# A two-helix minibinder against a diguanylate cyclase

One arginine on a helix of the target, a diguanylate cyclase from Gammaproteobacteria, meets the starting binder in two ways: it forms a salt bridge with an aspartate and offers a packing surface to a tyrosine and a leucine. Around it lies a site of helices and loops, covered by a 63-residue minibinder. All structures and binding effects described here come from computation, and none has been measured.

Target sequence: MIMADHPQDICPVDHPECEALATLRSLRDENGRLATQVRTDPLTGLFNYRHFRESLQAELERTGRSGQPTALIIIDLDHFKQVNDRWGHEVGNLALRHTAECMHESMRRIDILCRYGGEEFTIIAPATGLAGAVKAAERLRRLLEARPLATGQGTLQLTASLGVAIHTSLHPLTAEAMVKQADAFMYQAKQTGRNRVCHPPLESAAASQVTTDERAALLG

Starting binder sequence: MALTYENRDEIGKKLRKFFMRRLGLDPDSEELFQKNLKEYEAFYEEVFADAYDIELEEKRRNR

Modelled complex:
């Protein structure tokens, strides 16, 4: 047996150049390549978990080069199991798509919108400080609350619990630590009443005053 | 102006140089920039205080 890629990839008839084993390895490699090319969730059209992980790492590295902060928002739909239990899985899927639509309406084109798993969603906000991210998260929360989902069986009220984490040059985080922080704040939102955004403390510093003319020159 | 992948690095460079010059510091000094990171982060928040709302309004008008 030659050229086995896994401990258990062995030619069953001990042929030195086994065509079946070569075919198995080729199909395994192609399957792996195709899997790495899938970047979207078919139900919602949002990016999937794999794209999220790659994008987060890339944006954190960009903060290191640029000095611009990166924010992460994690979203979990409140009582989603009860939606499925009471209304059925088809309505649950409508709720997930509805959430994705609200995310698209409340976020910028540069923001990276992902379905992280079941009823969990993430947003990577490049070049965004904590205050801006909290405001964006609150806008999404309010939009979801204000827009009940019309079903074929009635109207369904949805809310979400959101957690925000921030990565800056002064206080850098690894991708794993950033996810853990945002997840912990999202869990805190659930434990303190749901339908809310939890985040690190917002800090004030001595303001540098930027005139209207200076701001215009800097931004455009 | 909407923040894009293409312009965010250039905007970042302009912000950093403006910040450093306003403090009377060499805009190319990495050491002095690092010493002033907390103040820079506050400056960044001030400049971008309304950026999300402005970009969303532009997104809606371009529909």
């Amino acid at each position: 047996m030659i050229m086995a890629d896994h401990p258990q990839d062995i030619c069953p008839v001990d042929h030195p150049e086994c065509e079946a084993l070569a075919t198995l390895r080729s199909l395994r490699d192609e399957n792996g390549r195709l899997a790495t090319q899938v970047r979207t969730d078919p139900l919602t059209g949002l990016f999937n978990y794999r794209h999220f992980r790659e994008s987060l790492q890339a944006e954190l590295e960009r903060t290191g080069r640029s000095g611009q902060p990166t924010a992460l928002i994690i979203i979990d739909l409140d009582h989603f199991k009860q939606v499925n239990d009471r209304w059925g899985h088809e309505v649950g899927n409508l709720a997930l798509r509805h959430t994705a639509e609200c995310m698209h309406e409340s976020m910028r084109r540069i923001d990276i919108l992902c379905r992280y798993g079941g009823e969990e969603f993430t947003i990577i906000a490049p070049a965004t400080g904590l205050a801006g991210a909290v405001k964006a998260a609150e806008r999404l929360r309010r939009l979801l609350e204000a827009r009940p989902l019309a079903t074929g069986q009635g109207t369904l009220q949805l809310t979400a619990s959101l957690g925000v984490a921030i990565h800056t040059s002064l206080h850098p985080l690894t991708a794993e630590a950033m996810v853990k922080q945002a997840d912990a704040f999202m869990y805190q939102a659930k434990q303190t009443g749901r339908n809310r955004v939890c985040h690190p403390p917002l800090e004030s510093a001595a303001a540098s005053q930027v005139t209207t003319d200076e701001r215009a020159a800097l931004l455009g | 102006m909407a923040l894009t992948y293409e312009n965010r690095d250039e905007i970042g460079k302009k912000l950093r140089k403006f910040f450093m010059r306003r403090l009377g510091l060499d805009p190319d000094s990495e050491e002095l920039f690092q010493k002033n990171l907390k103040e820079y982060e506050a400056f960044y928040e001030e400049v971008f205080a309304d950026a999300y709302d402005i970009e969303l309004e532009e997104k809606r008008r371009n529909r």

Each step makes one mutation in the binder and compares the result with the reference, the best design up to that point. The starting binder is the first reference.

## Contacts along the binder's two helices

Step 1 is E45M, and its predicted interface is likely worse than that of the reference. Binder E45, in helix 2, lies against target G129 and hydrogen bonds to the backbone of L130, where a target helix begins. With methionine, the binder has no reliably predicted position on the target. The first turn of a helix exposes backbone NH groups, which a thioether probably serves less well than a carboxylate does. E45 stays.

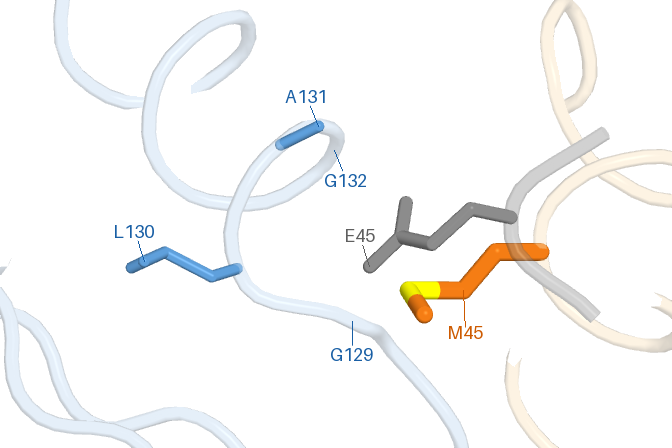
E45M beside target G129, L130, A131 and G132, with the old side chain gray, the new one orange and target residues blue. Dashes in these pictures mark polar contacts in a single prediction; a bond that most other predictions lack is treated as absent in the text.

Step 2 assesses L56M, and the binder is predicted to perform like the reference. Farther along helix 2, L56 rests on target S106, M107 and R139. Methionine keeps these neighbours and adds R108, while binder E41 loses its hydrogen bond to target T168. A flexible hydrophobic side chain appears to fit here without offering a net advantage, and the reference is unchanged.

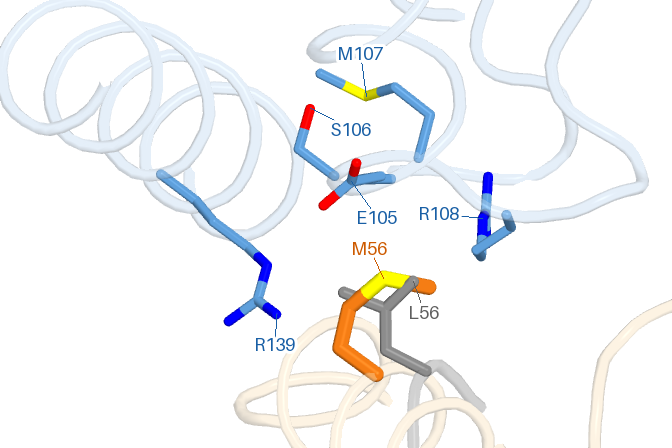
L56M with target S106, M107, R108 and R139.

With L37A in step 3, the modelled complex seems just as tightly bound. Binder L37, in helix 2, covers the target loop residues S169 and L170, whereas alanine only grazes L170. Binder E41 loses a backbone hydrogen bond to L170, and E45 gains one to target A131. Either the leucine contributes little or these changes offset each other. The mutation is not kept.

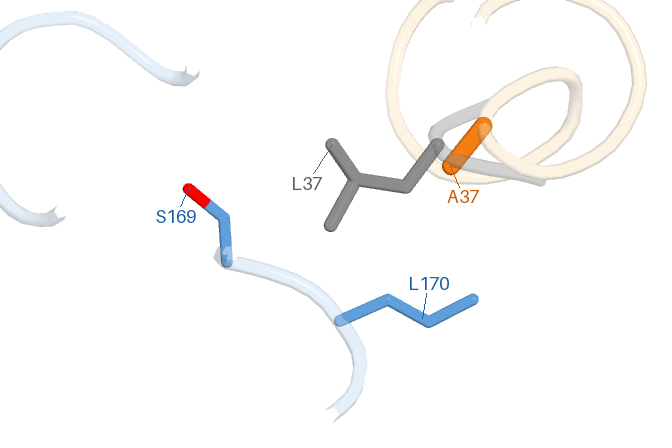
L37A next to target S169 and L170.

In step 4, the F18H variant's predicted affinity is maintained. Binder F18, in helix 1, lies on target E214 and L218. Histidine preserves both contacts and adds a hydrogen bond to E214. That bond may only repay the cost of removing water from a more polar ring, so an added interaction need not mean a better design. F18 remains.

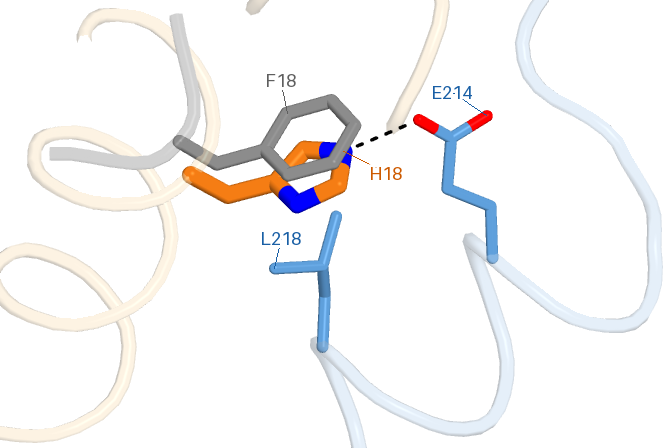
F18H against target E214 and L218.

## Facing the target's loops

Step 5, Y40D, gives a binder predicted to be far looser than the reference. Y40, in binder helix 2, makes only a glancing contact with target G67, yet the aspartate variant cannot be placed on the target with confidence. So small a contact does not explain so large an effect. The tyrosine may support the binder's own fold, and it is retained.

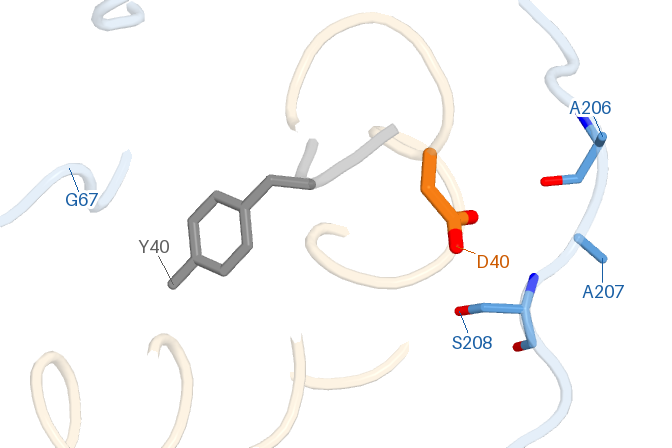
Y40D laid onto the earlier design's pose, near target G67, A206, A207 and S208.

Y44W, in step 6, looks like an even trade in the prediction. Binder Y44, one helical turn on from Y40, sits against target Q68, P69 and A127 and hydrogen bonds to the A127 backbone. Tryptophan reproduces all of this, suggesting that either large aromatic ring suits the surface. Elsewhere, binder Y52 gains a hydrogen bond to target R108, while binder R8 and E41 lose hydrogen bonds. The reference keeps its tyrosine.

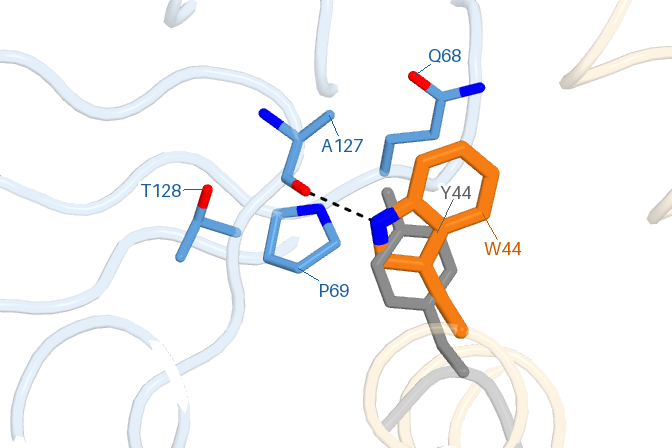
Y44W with target Q68, P69, A127 and T128.

Step 7 is E45R, whose computed interface is likely poorer than the reference's. The glutamate's contacts with target G129 and the L130 backbone give way to an uncertain binding arrangement, as they do with methionine. Arginine brings a long, positive side chain to the start of a helix, an environment that generally prefers negative charge. Both results suggest a need for an acidic group, and E45 stays.

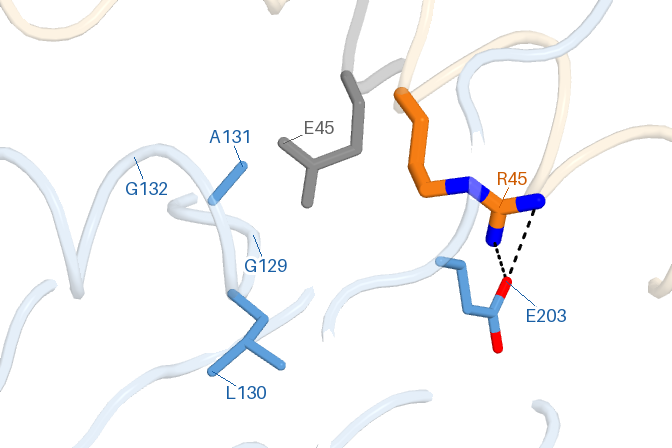
E45R near target G129 through G132 and E203.

Step 8 tests E55D, and the binder is expected to match the reference. E55, in binder helix 2, leans on target R108. Aspartate keeps that contact and forms a salt bridge with it, while binder K59 settles against target R108 and R109. An ion pair exposed to water often yields little, which could account for the tie. The mutation is set aside.

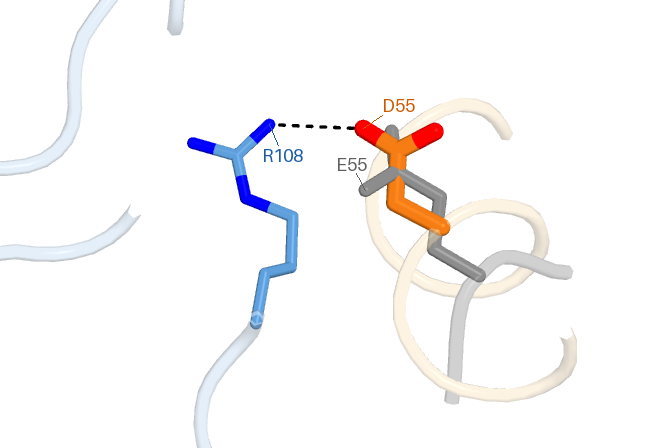
E55D beside target R108.

## Around the charged patches

With R22T in step 9, the predicted complex seems more loosely bound. Binder R22, in helix 1, rests on target Q209, hydrogen bonds to its backbone and forms a salt bridge with E214. The threonine variant has no dependable docked arrangement. Being short and uncharged, threonine presumably cannot span the target's loop and helix as arginine does. R22 is retained.

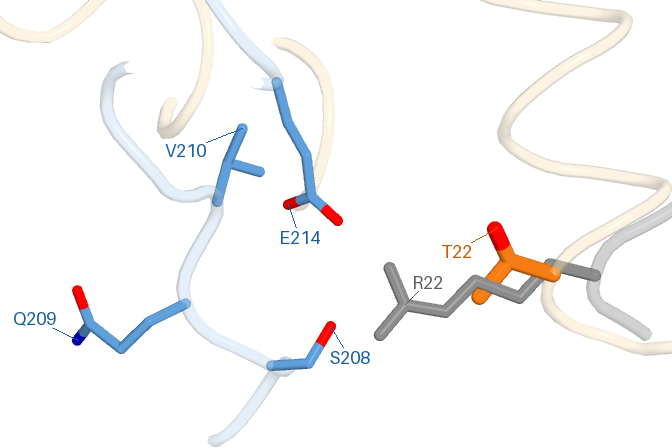
R22T with target S208, Q209, V210 and E214.

In step 10, the L56I variant's predicted affinity increases. Isoleucine keeps leucine's contacts with target M107 and R139 and exchanges S106 for R108. At the binder's ends, R63 gains a salt bridge with target E105 and M1 meets target G220. Methionine also reaches R108 without benefit, so that contact alone is an unlikely cause; isoleucine's compact, branched shape may seat the helix better. L56I enters the reference.

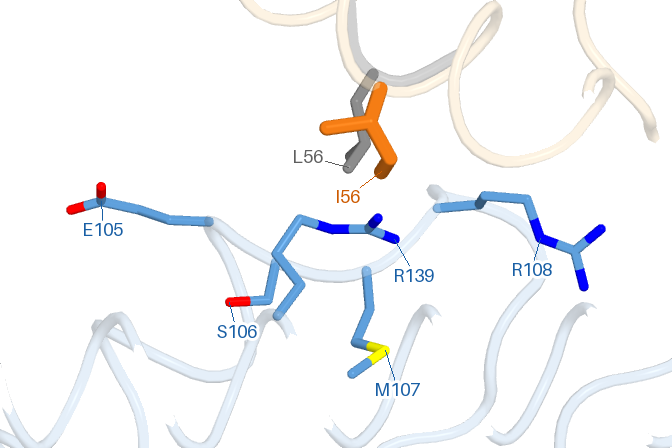
L56I among target E105, S106, M107, R108 and R139.

Step 11, D9Y, gives a binder predicted to be looser than this reference. D9, in binder helix 1, forms a salt bridge with target R62. Tyrosine replaces it with packing and a hydrogen bond, and binder Y5 also engages R62. Although contacts are added, the lost negative charge may matter more, since binder R8 holds a positive charge close to R62. D9 stays.

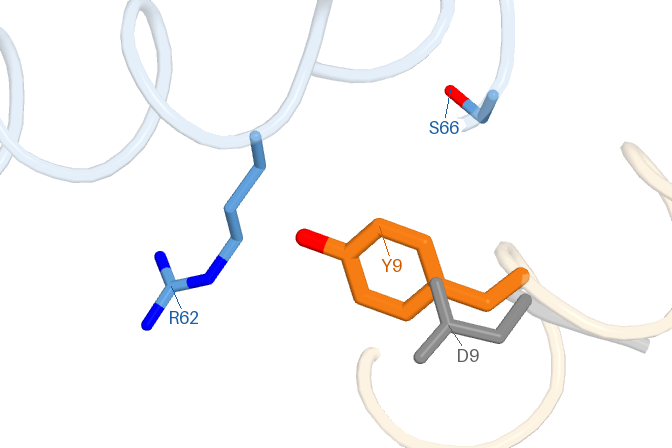
D9Y near target R62 and S66.

R8K, in step 12, looks like a setback in the prediction. Binder R8, in helix 1, pairs with target E59, lies against R62 and hydrogen bonds through its backbone to Q68. Lysine does the same, and the only loss is the distant salt bridge between binder R63 and target E105. The local contacts do not explain the decline. The reference keeps arginine.

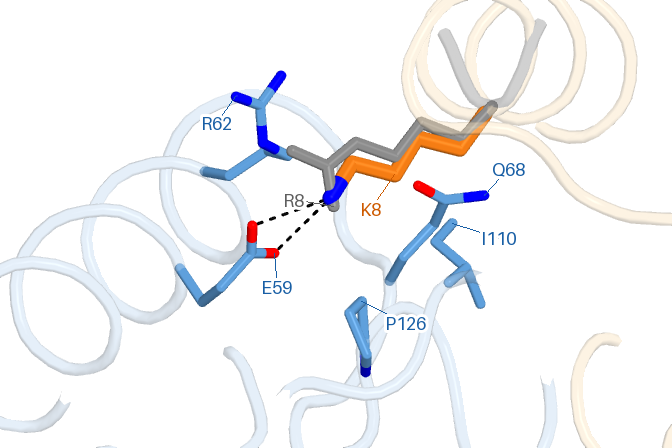
R8K with target E59, R62, Q68, I110 and P126.

## The middle of helix 2

Step 13 is F43I, and its modelled interface is likely worse than the reference's. Binder F43 rests on the hydrophobic target residue V210, whereas isoleucine meets the polar Q209. Binder E46 also gains contacts with Q209, but L37 leaves target L170 and A49 loses a backbone hydrogen bond to target K135. These scattered changes suggest that the ring helps position the whole helix. F43 is retained.

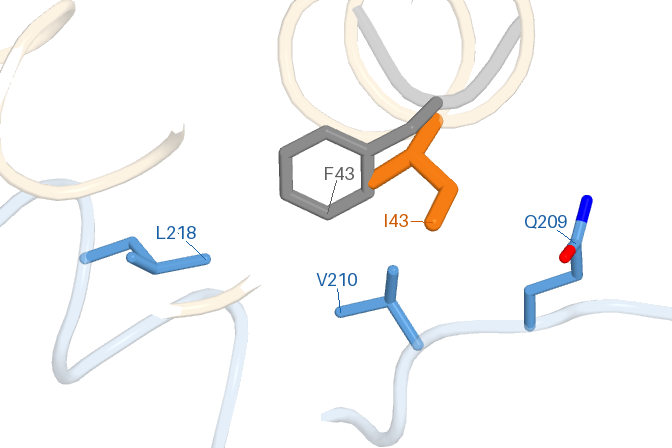
F43I near target Q209, V210 and L218.

Step 14 assesses Y40M, and the binder is predicted to underperform the reference by a wide margin. The tyrosine still only brushes target G67, and its replacement again leaves the binder's placement uncertain. Since both an acidic and a hydrophobic substitute fare badly, the aromatic side chain itself seems important, for reasons the target contacts do not reveal. Y40 stays.

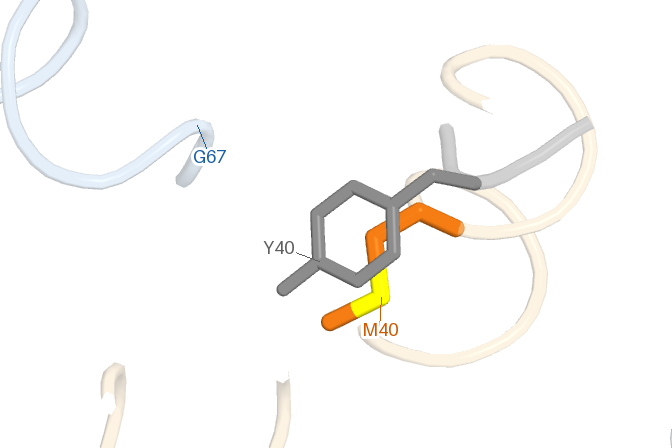
Y40M beside target G67.

With F48M in step 15, the computed complex seems more tightly bound. In the current reference, binder F48 only skims target A127; methionine lightly touches both A127 and L219. The clearer gains are nearby, where binder D50 forms a salt bridge with target R215, E45 meets A131 and E46 meets Q209, although binder M1 and A49 lose contacts. A slimmer, flexible side chain may let its neighbours settle closer. F48M is carried forward.

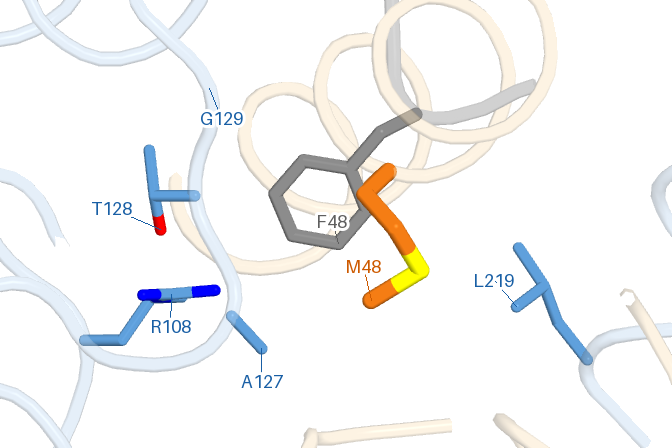
F48M with target R108, A127, T128, G129 and L219.

In step 16, the D53E variant's predicted affinity rises. Binder D53 now lies against target K135 and forms salt bridges with both K135 and R139. Glutamate keeps only the R139 bridge, while binder Y52 gains packing against target D111. Its extra methylene may allow a better geometry with R139, and it also suits a helix better than aspartate does, though the contacts alone do not explain the gain. D53E joins the reference.

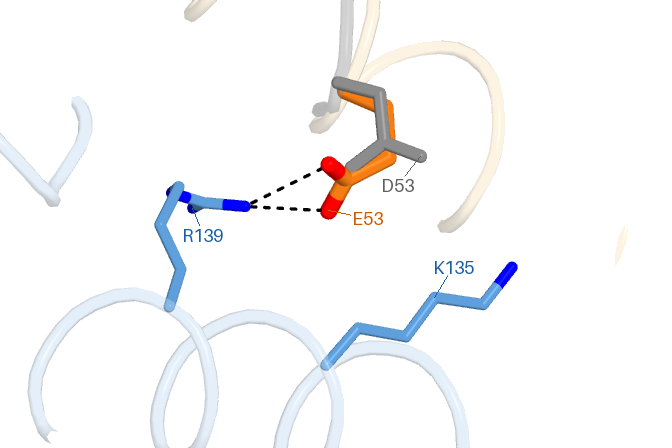
D53E facing target K135 and R139.

Step 17, E45D, gives a binder predicted to be tighter than the reference. By this point binder E45 only rests on target G129. Aspartate lies against G129 and A131 and hydrogen bonds to the backbones of L130, A131 and G132. The shorter side chain appears to hold its carboxylate in position to cap the target helix, a role that methionine and arginine are poorly equipped to fill. E45D is carried forward.

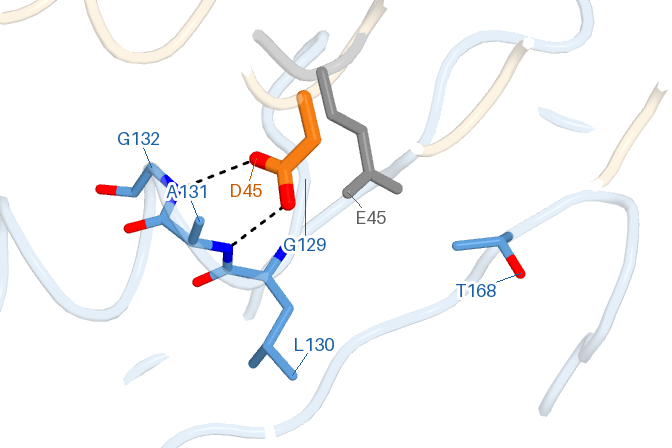
E45D with target G129, L130, A131, G132 and T168.

Y44L, in step 18, looks like a large step backward in the prediction. Binder Y44 covers target Q68, P69 and A127, but leucine reaches only Q68. Binder D45 also loses its hydrogen bond to target L130, and V47 leaves L219, despite new contacts from binder Y5 and Y52. Because tryptophan is tolerated, the likely requirement is a broad aromatic face that covers this patch and steadies its neighbours. Y44 stays.

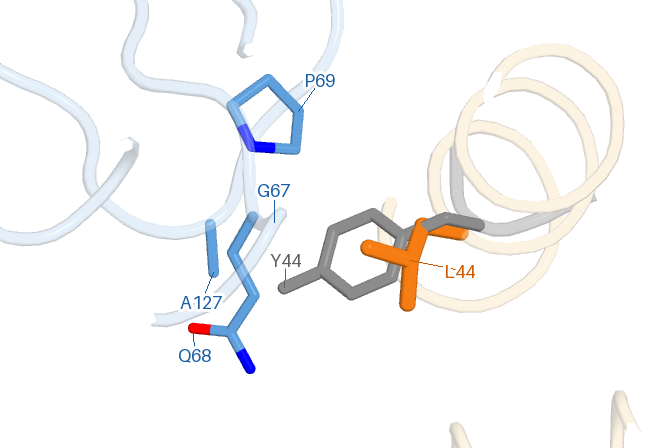
Y44L against target G67, Q68, P69 and A127.

## The assembled interface

The best design is the reference established in step 17, carrying L56I, F48M, D53E and E45D. It is predicted to bind far better than the starting binder, and its interface is modelled with confidence.

Final binder sequence: MALTYENRDEIGKKLRKFFMRRLGLDPDSEELFQKNLKEYEAFYDEVMADAYEIEIEEKRRNR

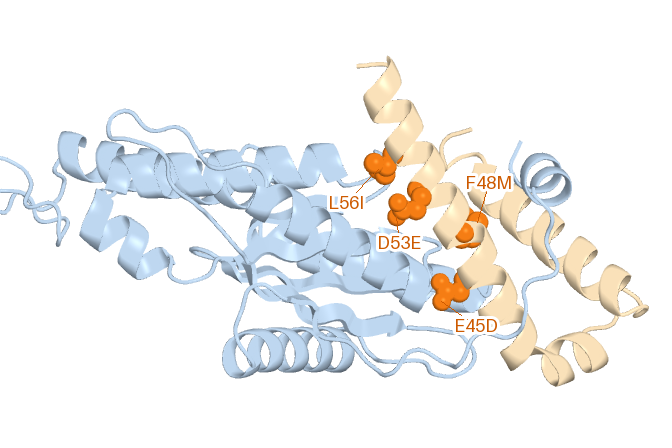
The whole final complex, with the target pale blue, the binder pale orange and the side chains that differ from the start as orange spheres.

The predictions favor an interface built around binder helix 2. Position 45 wants a short acidic side chain to cap target L130 through G132, and position 44 a large aromatic over target Q68, P69 and A127. They also favor phenylalanine at 43 against target V210, flexible methionine at 48, and tyrosine at 40 despite its minimal contact. Target R139 is best served by glutamate at binder position 53 and isoleucine at 56. In helix 1, the preferred residues are R8 facing target E59, D9 near target R62, and R22 reaching target Q209 and E214.

The substitutions tried at binder positions 18, 37 and 55 make little predicted difference. The changes to avoid are neutral or positive side chains at 45, the loss of a ring at 40, 43 or 44, the removal of charge at 9 or 22, and even the conservative exchange of arginine for lysine at 8.